Student: Our target is a bacterial PII-uridylyltransferase/Glutamine-synthetase adenylyltransferase domain-containing protein, perhaps only one domain of it, and the binder is a nanobody. Both are numbered straight along the chain, not by an antibody scheme.
Target: MPENLAEEIYRLRQRMEKELGKENDQHRNIKTGRGGMVDVEFIAQYLQLKHGKGRPDLQCRNTLDALAVLQSESLISEKDYETLSTGYKFLRRLENKLRLVHDQSVNELTADSAYLKKLARHLGYKESSGHPEQLFQQEYAARTQAIREAFNRILSCSENA
Starting nanobody: EVQLQESGGGLVQAGGSLRLSCAASGRTLYIRAMGWFRQAPGKEREFVAEIRVIGGITYYADSVKGRFTISRDNAKNTVYLQMNSLKPEDTAVYYCAARLLGSGGDYYWGQGTQVTVSS

Predicted complex (target, then binder):
Amino acid sequence: MPENLAEEIYRLRQRMEKELGKENDQHRNIKTGRGGMVDVEFIAQYLQLKHGKGRPDLQCRNTLDALAVLQSESLISEKDYETLSTGYKFLRRLENKLRLVHDQSVNELTADSAYLKKLARHLGYKESSGHPEQLFQQEYAARTQAIREAFNRILSCSENA
Amino acid sequence: EVQLQESGGGLVQAGGSLRLSCAASGRTLYIRAMGWFRQAPGKEREFVAEIRVIGGITYYADSVKGRFTISRDNAKNTVYLQMNSLKPEDTAVYYCAARLLGSGGDYYWGQGTQVTVSS
């Protein structure tokens, strides 16, 4: 196990977030942005490297399968497993809907209200609330924040560095 | 996107060796893993080997363990498949595959290179 593995992953993640995510108030990136799919994937890969020597049962190629095995071996808590697995599934579903709305691979969410209402309807947020785009935005923010908090805690890479 | 270019296929006698190469270009920062699948005539495409970019973890199908070795040149975004002790049942079109970060496991595919092992 490389002694600086967490630092290498964190450095690469910061580079990807800056160069590929390019998030701001008007744009979010569901894959490479803060708390996106890449955070979950790096957590799984980190834990597989940290704990995986001599453990072929931990060498799952699929991210969700890896998280399940890690949880079954008590290498992540049940709370972290729930956060990471359901958050990843949420982002995967969002990715699929974005692909259906666009004719190319699109990973960005824009802040346009009409766009977000259309997307929220396709995702199944209830029209009866009057604010399906707000419900979507609240869930997206909560899930991505929880994923990023798990990322920082699991890699032990505090933002005070 | 990512583009994959295979090379190194050919005809070899049983017991022989071949080395396949696959070079990646384009948006290579997204690459999570690169590897190889193969497809024999009339059969489904099957997993052969994969190497992760981070940490270099390797995975092999049981049918090739001990005979095939996957490796990666990080500087060139190139993976290699060293195939030793080749058997006629290894005959297939070999496809380079890349899994991208955030893709949920989806693959980008090369065009394939033929490997034929004569008895």
How does the starting design sit?

Tutor: Its three CDR loops cover a mostly helical patch of the target. In CDR1, Leu29 and Tyr30 lie against the target's Leu20, and Arg32 hydrogen-bonds to the target's Arg61 and Thr63. In CDR2, Ile54 fills a greasy spot between the target's Ile9, Leu12 and Phe42, Ile57 covers Leu49, Arg52 reaches Gln48 and Cys60, and Glu50 forms a salt bridge with Arg61. In CDR3, Leu101 sits on the target's Met16, Val38 and Phe42, while Gly102 hydrogen-bonds through its backbone to Lys31 and Glu41. Structures and outcomes here are all computed, so they may be plausible, but nobody has measured them.

Student: Trial 1 combines leucine 29 to tyrosine, arginine 52 to tyrosine and tyrosine 107 to phenylalanine. How should this variant be ranked against the starting design in predicted binding?

Tutor: Far below it, by the prediction, so the start remains the best design so far. Leu29 touches the target's Met16 and Leu20, Arg52 bonds to Gln48 and the backbone of Cys60, and Tyr107 bonds to Arg61. The variant's pose is too uncertain to show what replaces these. Phenylalanine has no hydroxyl and tyrosine no positive charge, so lost polar contacts may contribute, but the three mutations can't be separated.

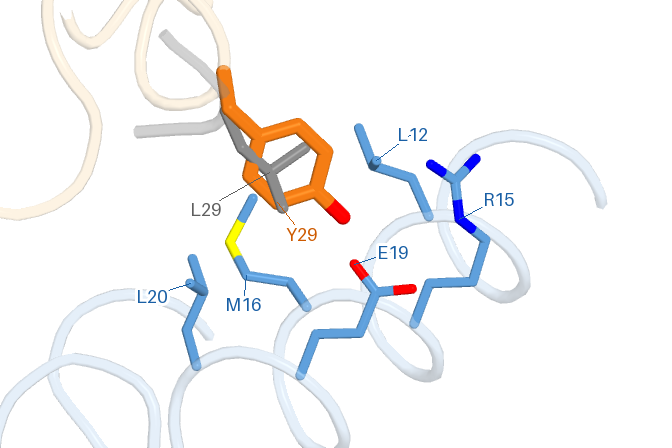
Leucine 29 to tyrosine, with the old side chain gray, the new one orange, and the target's Leu12, Arg15, Met16, Glu19 and Leu20 blue. The close-ups each come from a single predicted structure, whose polar contacts are dashed; the description keeps to bonds found in a majority of the models.

Student: Trial 2 pairs arginine 52 to tyrosine with isoleucine 57 to arginine, again in CDR2. If both went into the binder, would the modelled complex be more or less stable?

Tutor: Less stable, the model predicts, and the start is kept. Arg52 loses its place beside the target's Gln45, Gln48 and Cys60, and Ile57 its place on Leu49. Once more the new pose can't be read with confidence, so the contacts don't say which mutation does the harm.

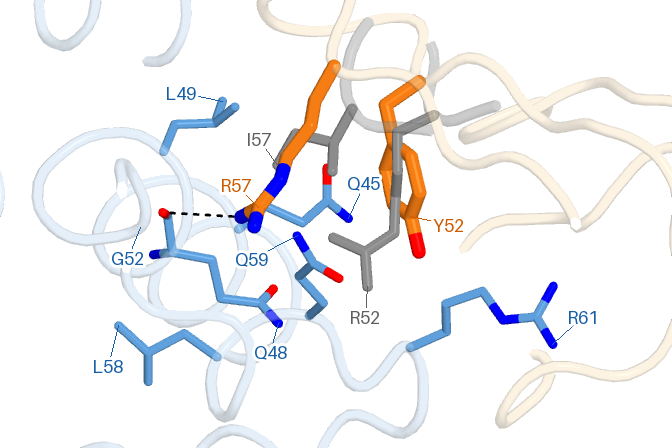
Isoleucine 57 to arginine and arginine 52 to tyrosine, near the target's Gln45, Gln48, Leu49, Gly52, Leu58, Gln59 and Arg61.

Student: Trial 3 has isoleucine 54 to tyrosine and tyrosine 59 to phenylalanine. Does this variant bind the target less or more avidly than the best design so far, as predicted?

Tutor: About equally avidly, by prediction, so nothing is carried forward. Tyr54 keeps the target's Leu12 but leaves Ile9 and Phe42, and Leu29 drops Met16 and Leu20. Phe59 still lies against Gln59, Cys60 and Arg61, so the hydroxyl of Tyr59 seems to matter little. Why the lost greasy contacts cost nothing overall isn't clear.

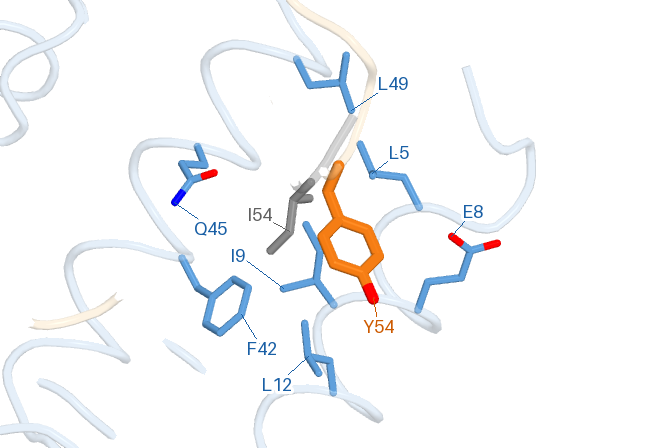
Isoleucine 54 to tyrosine, with the target's Leu5, Glu8, Ile9, Leu12, Phe42, Gln45 and Leu49.

Student: Trial 4 is a single mutation, isoleucine 57 to arginine. True or false: it strengthens predicted binding?

Tutor: False; binding is predicted to get weaker, and the start stays. Ile57 rests on the target's Leu49. Arg57 turns to Gln59 and hydrogen-bonds to the backbones of Gln48 and Leu58, yet these new bonds don't pay off. A likely reason is that a long, charged side chain suits this spot beside a leucine poorly.

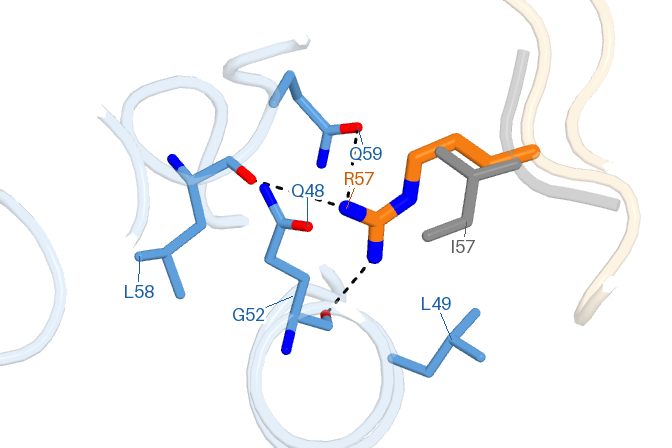
Isoleucine 57 to arginine, with the target's Gln48, Leu49, Gly52, Leu58 and Gln59.

Student: Trial 5 is arginine 32 to tyrosine, in CDR1. How should it be ranked against the best design so far?

Tutor: Level with it, in the prediction, so the start is still the reference. Arg32 bonds to the target's Thr63 and the backbone of Arg61. Tyr32 gives those up, lies against Glu41, Phe42 and Gln45, and bonds to Gln45, while Gly102 loses its bond to Lys31. One set of contacts probably makes up for the other.

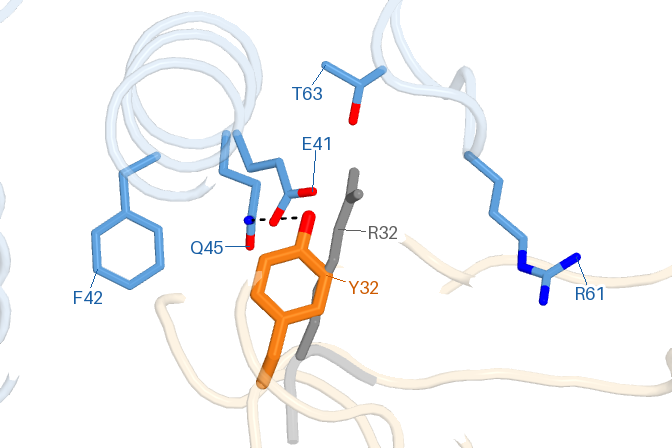
Arginine 32 to tyrosine, with the target's Glu41, Phe42, Gln45, Arg61 and Thr63.

Student: Trial 6 is leucine 101 to tryptophan, in CDR3. Would the modelled complex be more or less stable with it?

Tutor: Much more stable, by the prediction, and this becomes the best design so far. Leu101 covers the target's Met16, Val38 and Phe42. Trp101 keeps all three and spreads onto Glu41 and Gln45, probably because its flat aromatic surface is larger. Elsewhere, Leu29 gains Glu19 and Arg32 forms a salt bridge with Glu41.

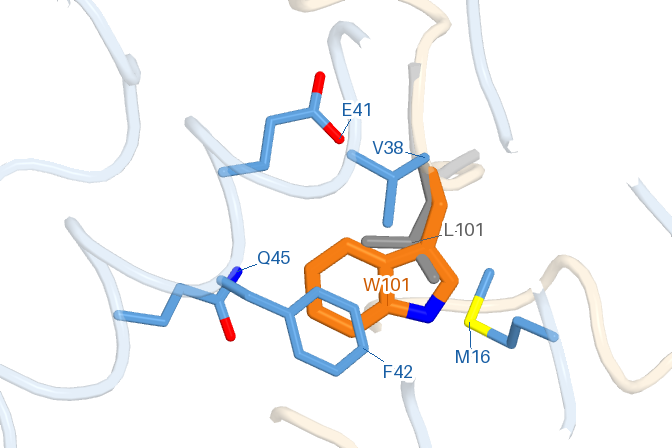
Leucine 101 to tryptophan, with the target's Met16, Val38, Glu41, Phe42 and Gln45.

Student: Trial 7 adds isoleucine 57 to arginine and serine 103 to threonine to the Trp101 design. Does the prediction have it binding less or more avidly?

Tutor: Less avidly, it predicts, so the Trp101 design stands. Arg57 again swaps the target's Leu49 for Gln59, here with a hydrogen bond. Thr103, like Ser103, only grazes Lys31 and Glu41. Arginine at 57 is the likelier culprit, since it also loses ground alone in trial 4.

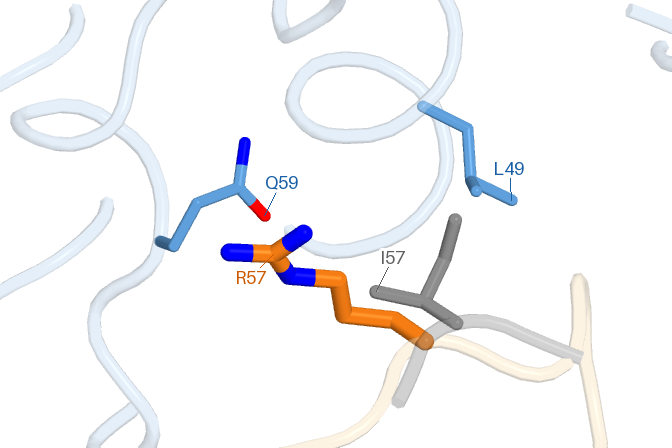
Isoleucine 57 to arginine, with the target's Leu49 and Gln59.

Student: Trial 8 brings arginine 52 to serine, glycine 102 to glutamate and tyrosine 107 to threonine. True or false: together they strengthen predicted binding?

Tutor: False; binding is predicted to be far weaker, and the Trp101 design is kept. Ser52 is too short to keep the bonds to the target's Gln48 and Cys60, Glu102 loses the backbone bonds to Lys31 and Glu41, and Thr107 no longer holds Arg61. Shedding polar contacts at three positions plausibly hurts, but the shares are unknown.

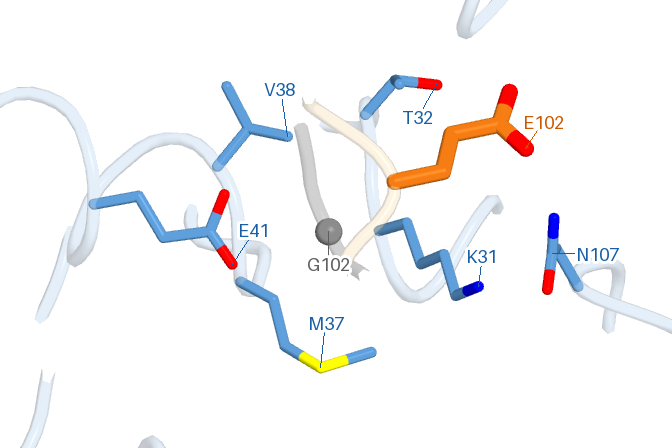
Glycine 102 to glutamate, with the target's Lys31, Thr32, Met37, Val38, Glu41 and Asn107.

Student: Trial 9 tests glycine 102 to serine alone. Where does it rank against the best design so far?

Tutor: Below it, as predicted, so Gly102 stays. This is a puzzle: Ser102 keeps the backbone bonds to the target's Lys31 and Glu41, and adds contacts with Lys31 and Met37 and a further bond to Glu41. Meanwhile Arg32 and Arg99 lose bonds to the backbone of Arg61, and Trp101 leaves Val38. Perhaps even a small side chain is too much here, though the contacts don't prove it.

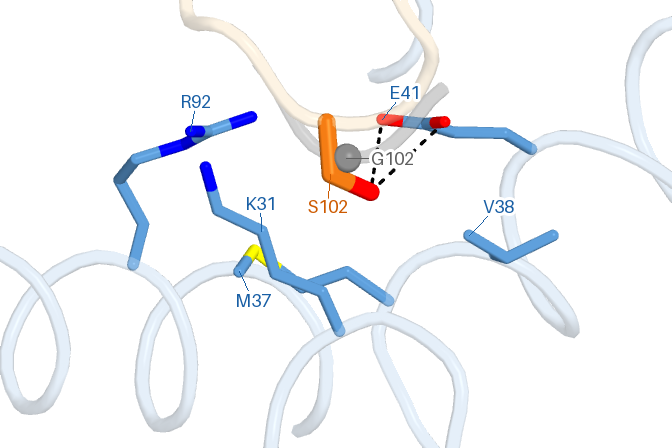
Glycine 102 to serine, with the target's Lys31, Met37, Val38, Glu41 and Arg92.

Student: Trial 10 joins arginine 32 to glutamine, alanine 33 to serine and glycine 104 to serine. Is the modelled complex more or less stable?

Tutor: More stable, according to the prediction, and all three mutations are carried forward. The contacts don't explain it. Arg32 has a salt bridge with the target's Glu41 and a bond to the backbone of Arg61, whereas Gln32 just brushes Glu41 and Gln45. Residue 33 has no steady contact before or after, and Ser104 only grazes Glu95. No one mutation can take the credit.

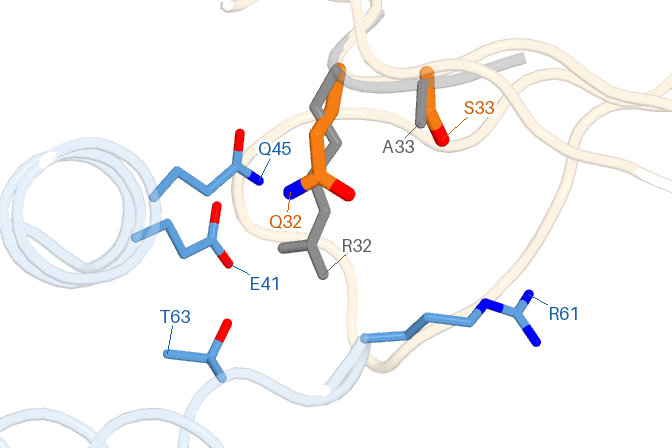
Arginine 32 to glutamine and alanine 33 to serine, with the target's Glu41, Gln45, Arg61 and Thr63.

Student: Trial 11 makes isoleucine 57 to phenylalanine, glycine 102 to asparagine and serine 104 back to glycine. Is it predicted to bind less or more avidly?

Tutor: Far less avidly, by prediction, so the trial 10 design remains the best so far. Phe57 actually gains contacts, with the target's Gln48 and Gln59 as well as Leu49. But Asn102 swaps its backbone bonds to Lys31 and Glu41 for a touch on Leu20, and Leu29 loses Met16, Glu19 and Leu20. Those losses may outweigh the gains, although the three mutations arrive together.

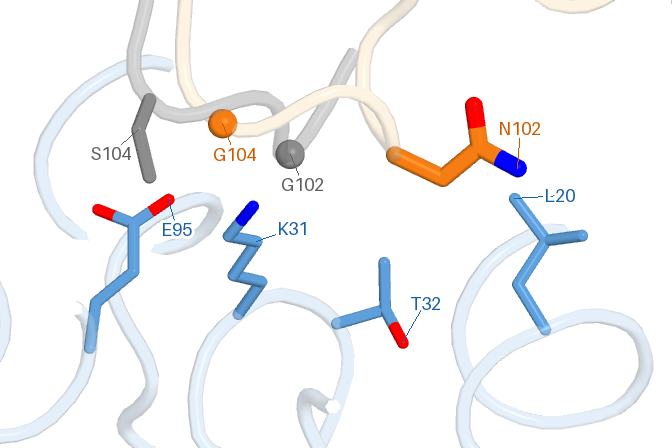
Glycine 102 to asparagine and serine 104 to glycine, the old binder laid onto the new pose, with the target's Leu20, Lys31, Thr32 and Glu95.

Student: Trial 12 has tyrosine 30 to serine, isoleucine 54 to threonine and tyrosine 59 to glycine. True or false: predicted binding improves?

Tutor: False; it is predicted to weaken, and the best design so far is unchanged. Ser30 hardly reaches the target's Leu20, Thr54 trades Ile9, Leu12 and Phe42 for a bond to Gln45, and Gly59 has no side chain to cover Gln59 and Arg61. The likely reason is lost greasy and aromatic surface, shared among the three in unknown parts.

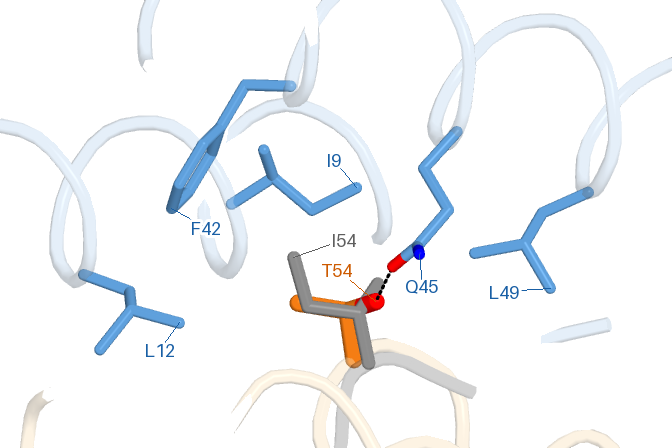
Isoleucine 54 to threonine, with the target's Ile9, Leu12, Phe42, Gln45 and Leu49.

Student: Trial 13 puts together glutamate 50 to threonine, glycine 102 to leucine and tyrosine 107 to histidine. How does it rank?

Tutor: Far below the best design so far, in the prediction, so none is kept. Thr50 has no charge to pair with the target's Arg61, Leu102 loses the backbone bonds to Lys31 and Glu41, and His107 turns from Arg61 to Leu58. The whole pose shifts, and Leu29 leaves Arg15, Glu19 and Leu20. Losing the salt bridge may matter, but it can't be isolated.

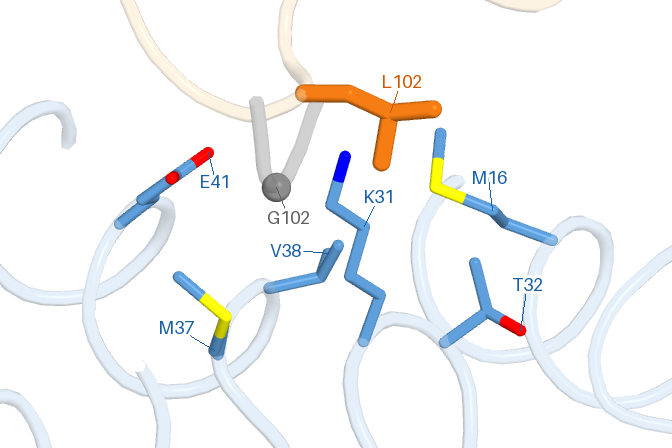
Glycine 102 to leucine, with the target's Met16, Lys31, Thr32, Met37, Val38 and Glu41.

Student: Trial 14 changes leucine 29 to lysine, glycine 55 to leucine and tryptophan 101 to phenylalanine. More or less stable, by the model?

Tutor: Much less stable, it predicts, and the earlier design holds. Lys29 loses all steady contact with the target's Arg15, Met16, Glu19 and Leu20. Phe101 keeps Met16, Val38 and Phe42 but not Glu41 or Gln45, as might be expected of a smaller ring. Leu55 gains Ile9, Gln45 and Leu49, which doesn't rescue the trio.

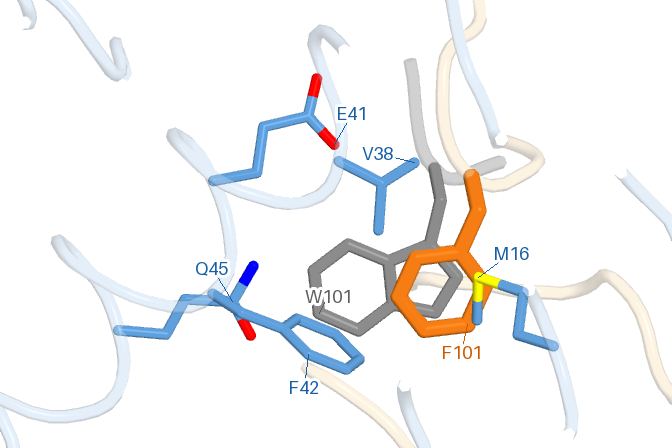
Tryptophan 101 to phenylalanine, with the target's Met16, Val38, Glu41, Phe42 and Gln45.

Student: Trial 15 is arginine 99 to leucine, in CDR3. Is the predicted binding less or more avid?

Tutor: About equally avid, by the prediction, so Arg99 stays. It sits near the target's Arg61, positive beside positive. Leu99 removes that clash of charge but makes no steady contact of its own, so there is probably little to win or lose.

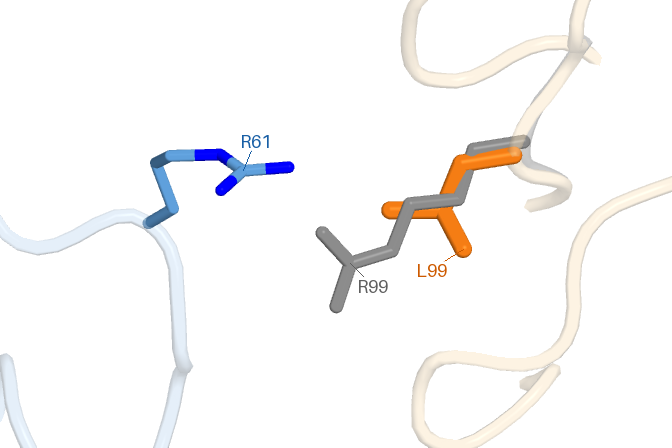
Arginine 99 to leucine, with the target's Arg61.

Student: Trial 16 combines tyrosine 30 to phenylalanine, isoleucine 54 to valine and tyrosine 59 to arginine. True or false: it strengthens predicted binding?

Tutor: False; the prediction is weaker binding, and the best design so far stays. Phe30 keeps the target's Leu20 and adds Thr32, so the contacts show no loss there. The smaller Val54 holds Ile9 but not Leu12 or Phe42, and Arg59 brings a second positive charge up to Arg61. Either could be to blame.

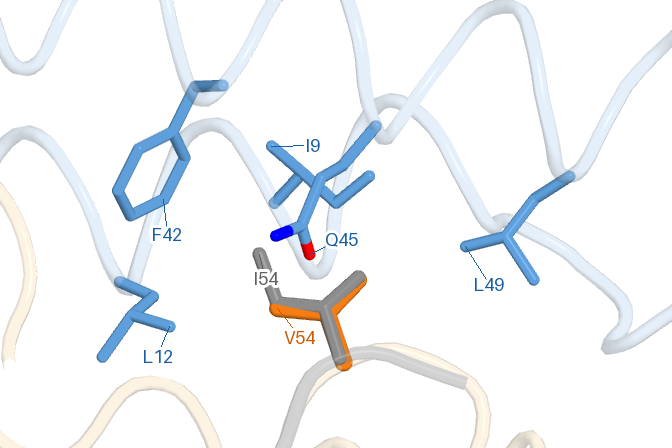
Isoleucine 54 to valine, with the target's Ile9, Leu12, Phe42, Gln45 and Leu49.

Student: Trial 17 changes leucine 29 and tyrosine 30, both to isoleucine. How should it be ranked?

Tutor: Above the best design so far, as predicted, and it takes that place. Ile29 keeps the target's Arg15, Met16 and Leu20, and exchanges Glu19 for Leu12. Ile30 stays on Leu20, where the binder's Arg27 now joins it, and Tyr59 gains a bond to the backbone of Gln59. Greasy side chains suit this greasy patch, which may be the reason, but the pair can't be split.

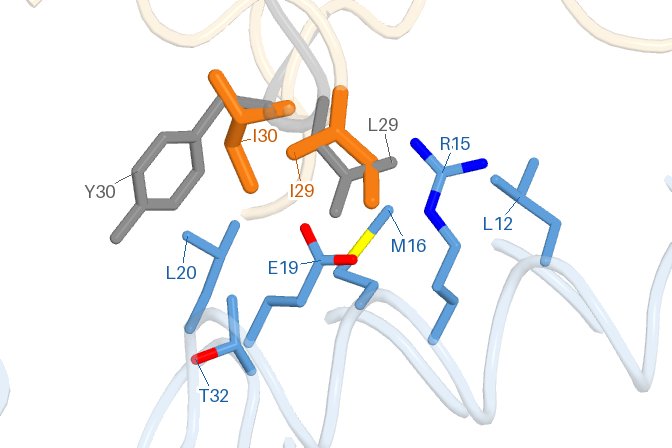
Leucine 29 to isoleucine and tyrosine 30 to isoleucine, with the target's Leu12, Arg15, Met16, Glu19, Leu20 and Thr32.

Student: Trial 18 is isoleucine 57 to serine. Would the modelled complex be more or less stable?

Tutor: About equally stable, the model predicts, so Ile57 is kept. It covers the target's Leu49 and Gln59, and Ser57 barely reaches Leu49. Tyr59 loses its bond to Gln59, while Arg52 gains one to the backbone of Arg61, which may balance the account.

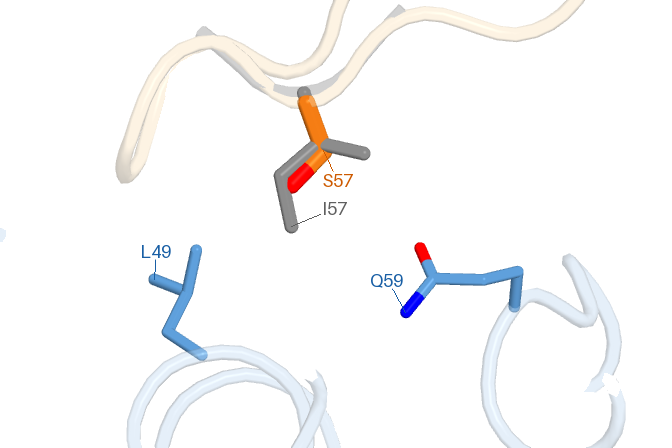
Isoleucine 57 to serine, with the target's Leu49 and Gln59.

Student: So which design is best overall?

Tutor: The one from trial 17, predicted to bind far better than the start. It carries isoleucine at 29 and 30, glutamine at 32, serine at 33 and 104, and tryptophan at 101.
Final design: EVQLQESGGGLVQAGGSLRLSCAASGRTIIIQSMGWFRQAPGKEREFVAEIRVIGGITYYADSVKGRFTISRDNAKNTVYLQMNSLKPEDTAVYYCAARLWGSSGDYYWGQGTQVTVSS

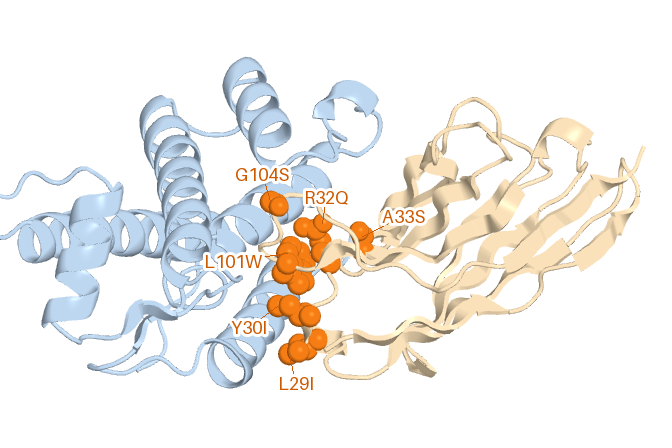
The whole final complex, with the target pale blue, the binder pale orange, and the side chains that differ from the start as orange spheres.

Student: What does this target want from a binder?

Tutor: The predictions favor a broad aromatic side chain at 101, on the target's Met16, Val38 and Phe42; tryptophan's gain over leucine is the clearest single result. They favor glycine at 102: serine alone weakens predicted binding, and glutamate, asparagine and leucine all appear in trials that do far worse. At 29 and 30, greasy side chains over Leu20 look best, with isoleucine at both in a winning pair; lysine or tyrosine at 29 and serine at 30 appear only in losing combinations.

At 54, isoleucine fits the pocket of Ile9, Leu12 and Phe42. Threonine and valine there lose in company, though tyrosine comes out level alongside another mutation. Position 57 tolerates serine, but arginine is best avoided. Around the target's Arg61, keeping Glu50, Tyr59 and Tyr107 looks prudent, as does keeping Arg52 for Gln48 and Cys60. Most replacements at these four sit in losing combinations, so their separate worth is unproven; phenylalanine at 59 is the exception, in a level pair. Positions 32 and 99 look freer: tyrosine at 32 and leucine at 99 each change little.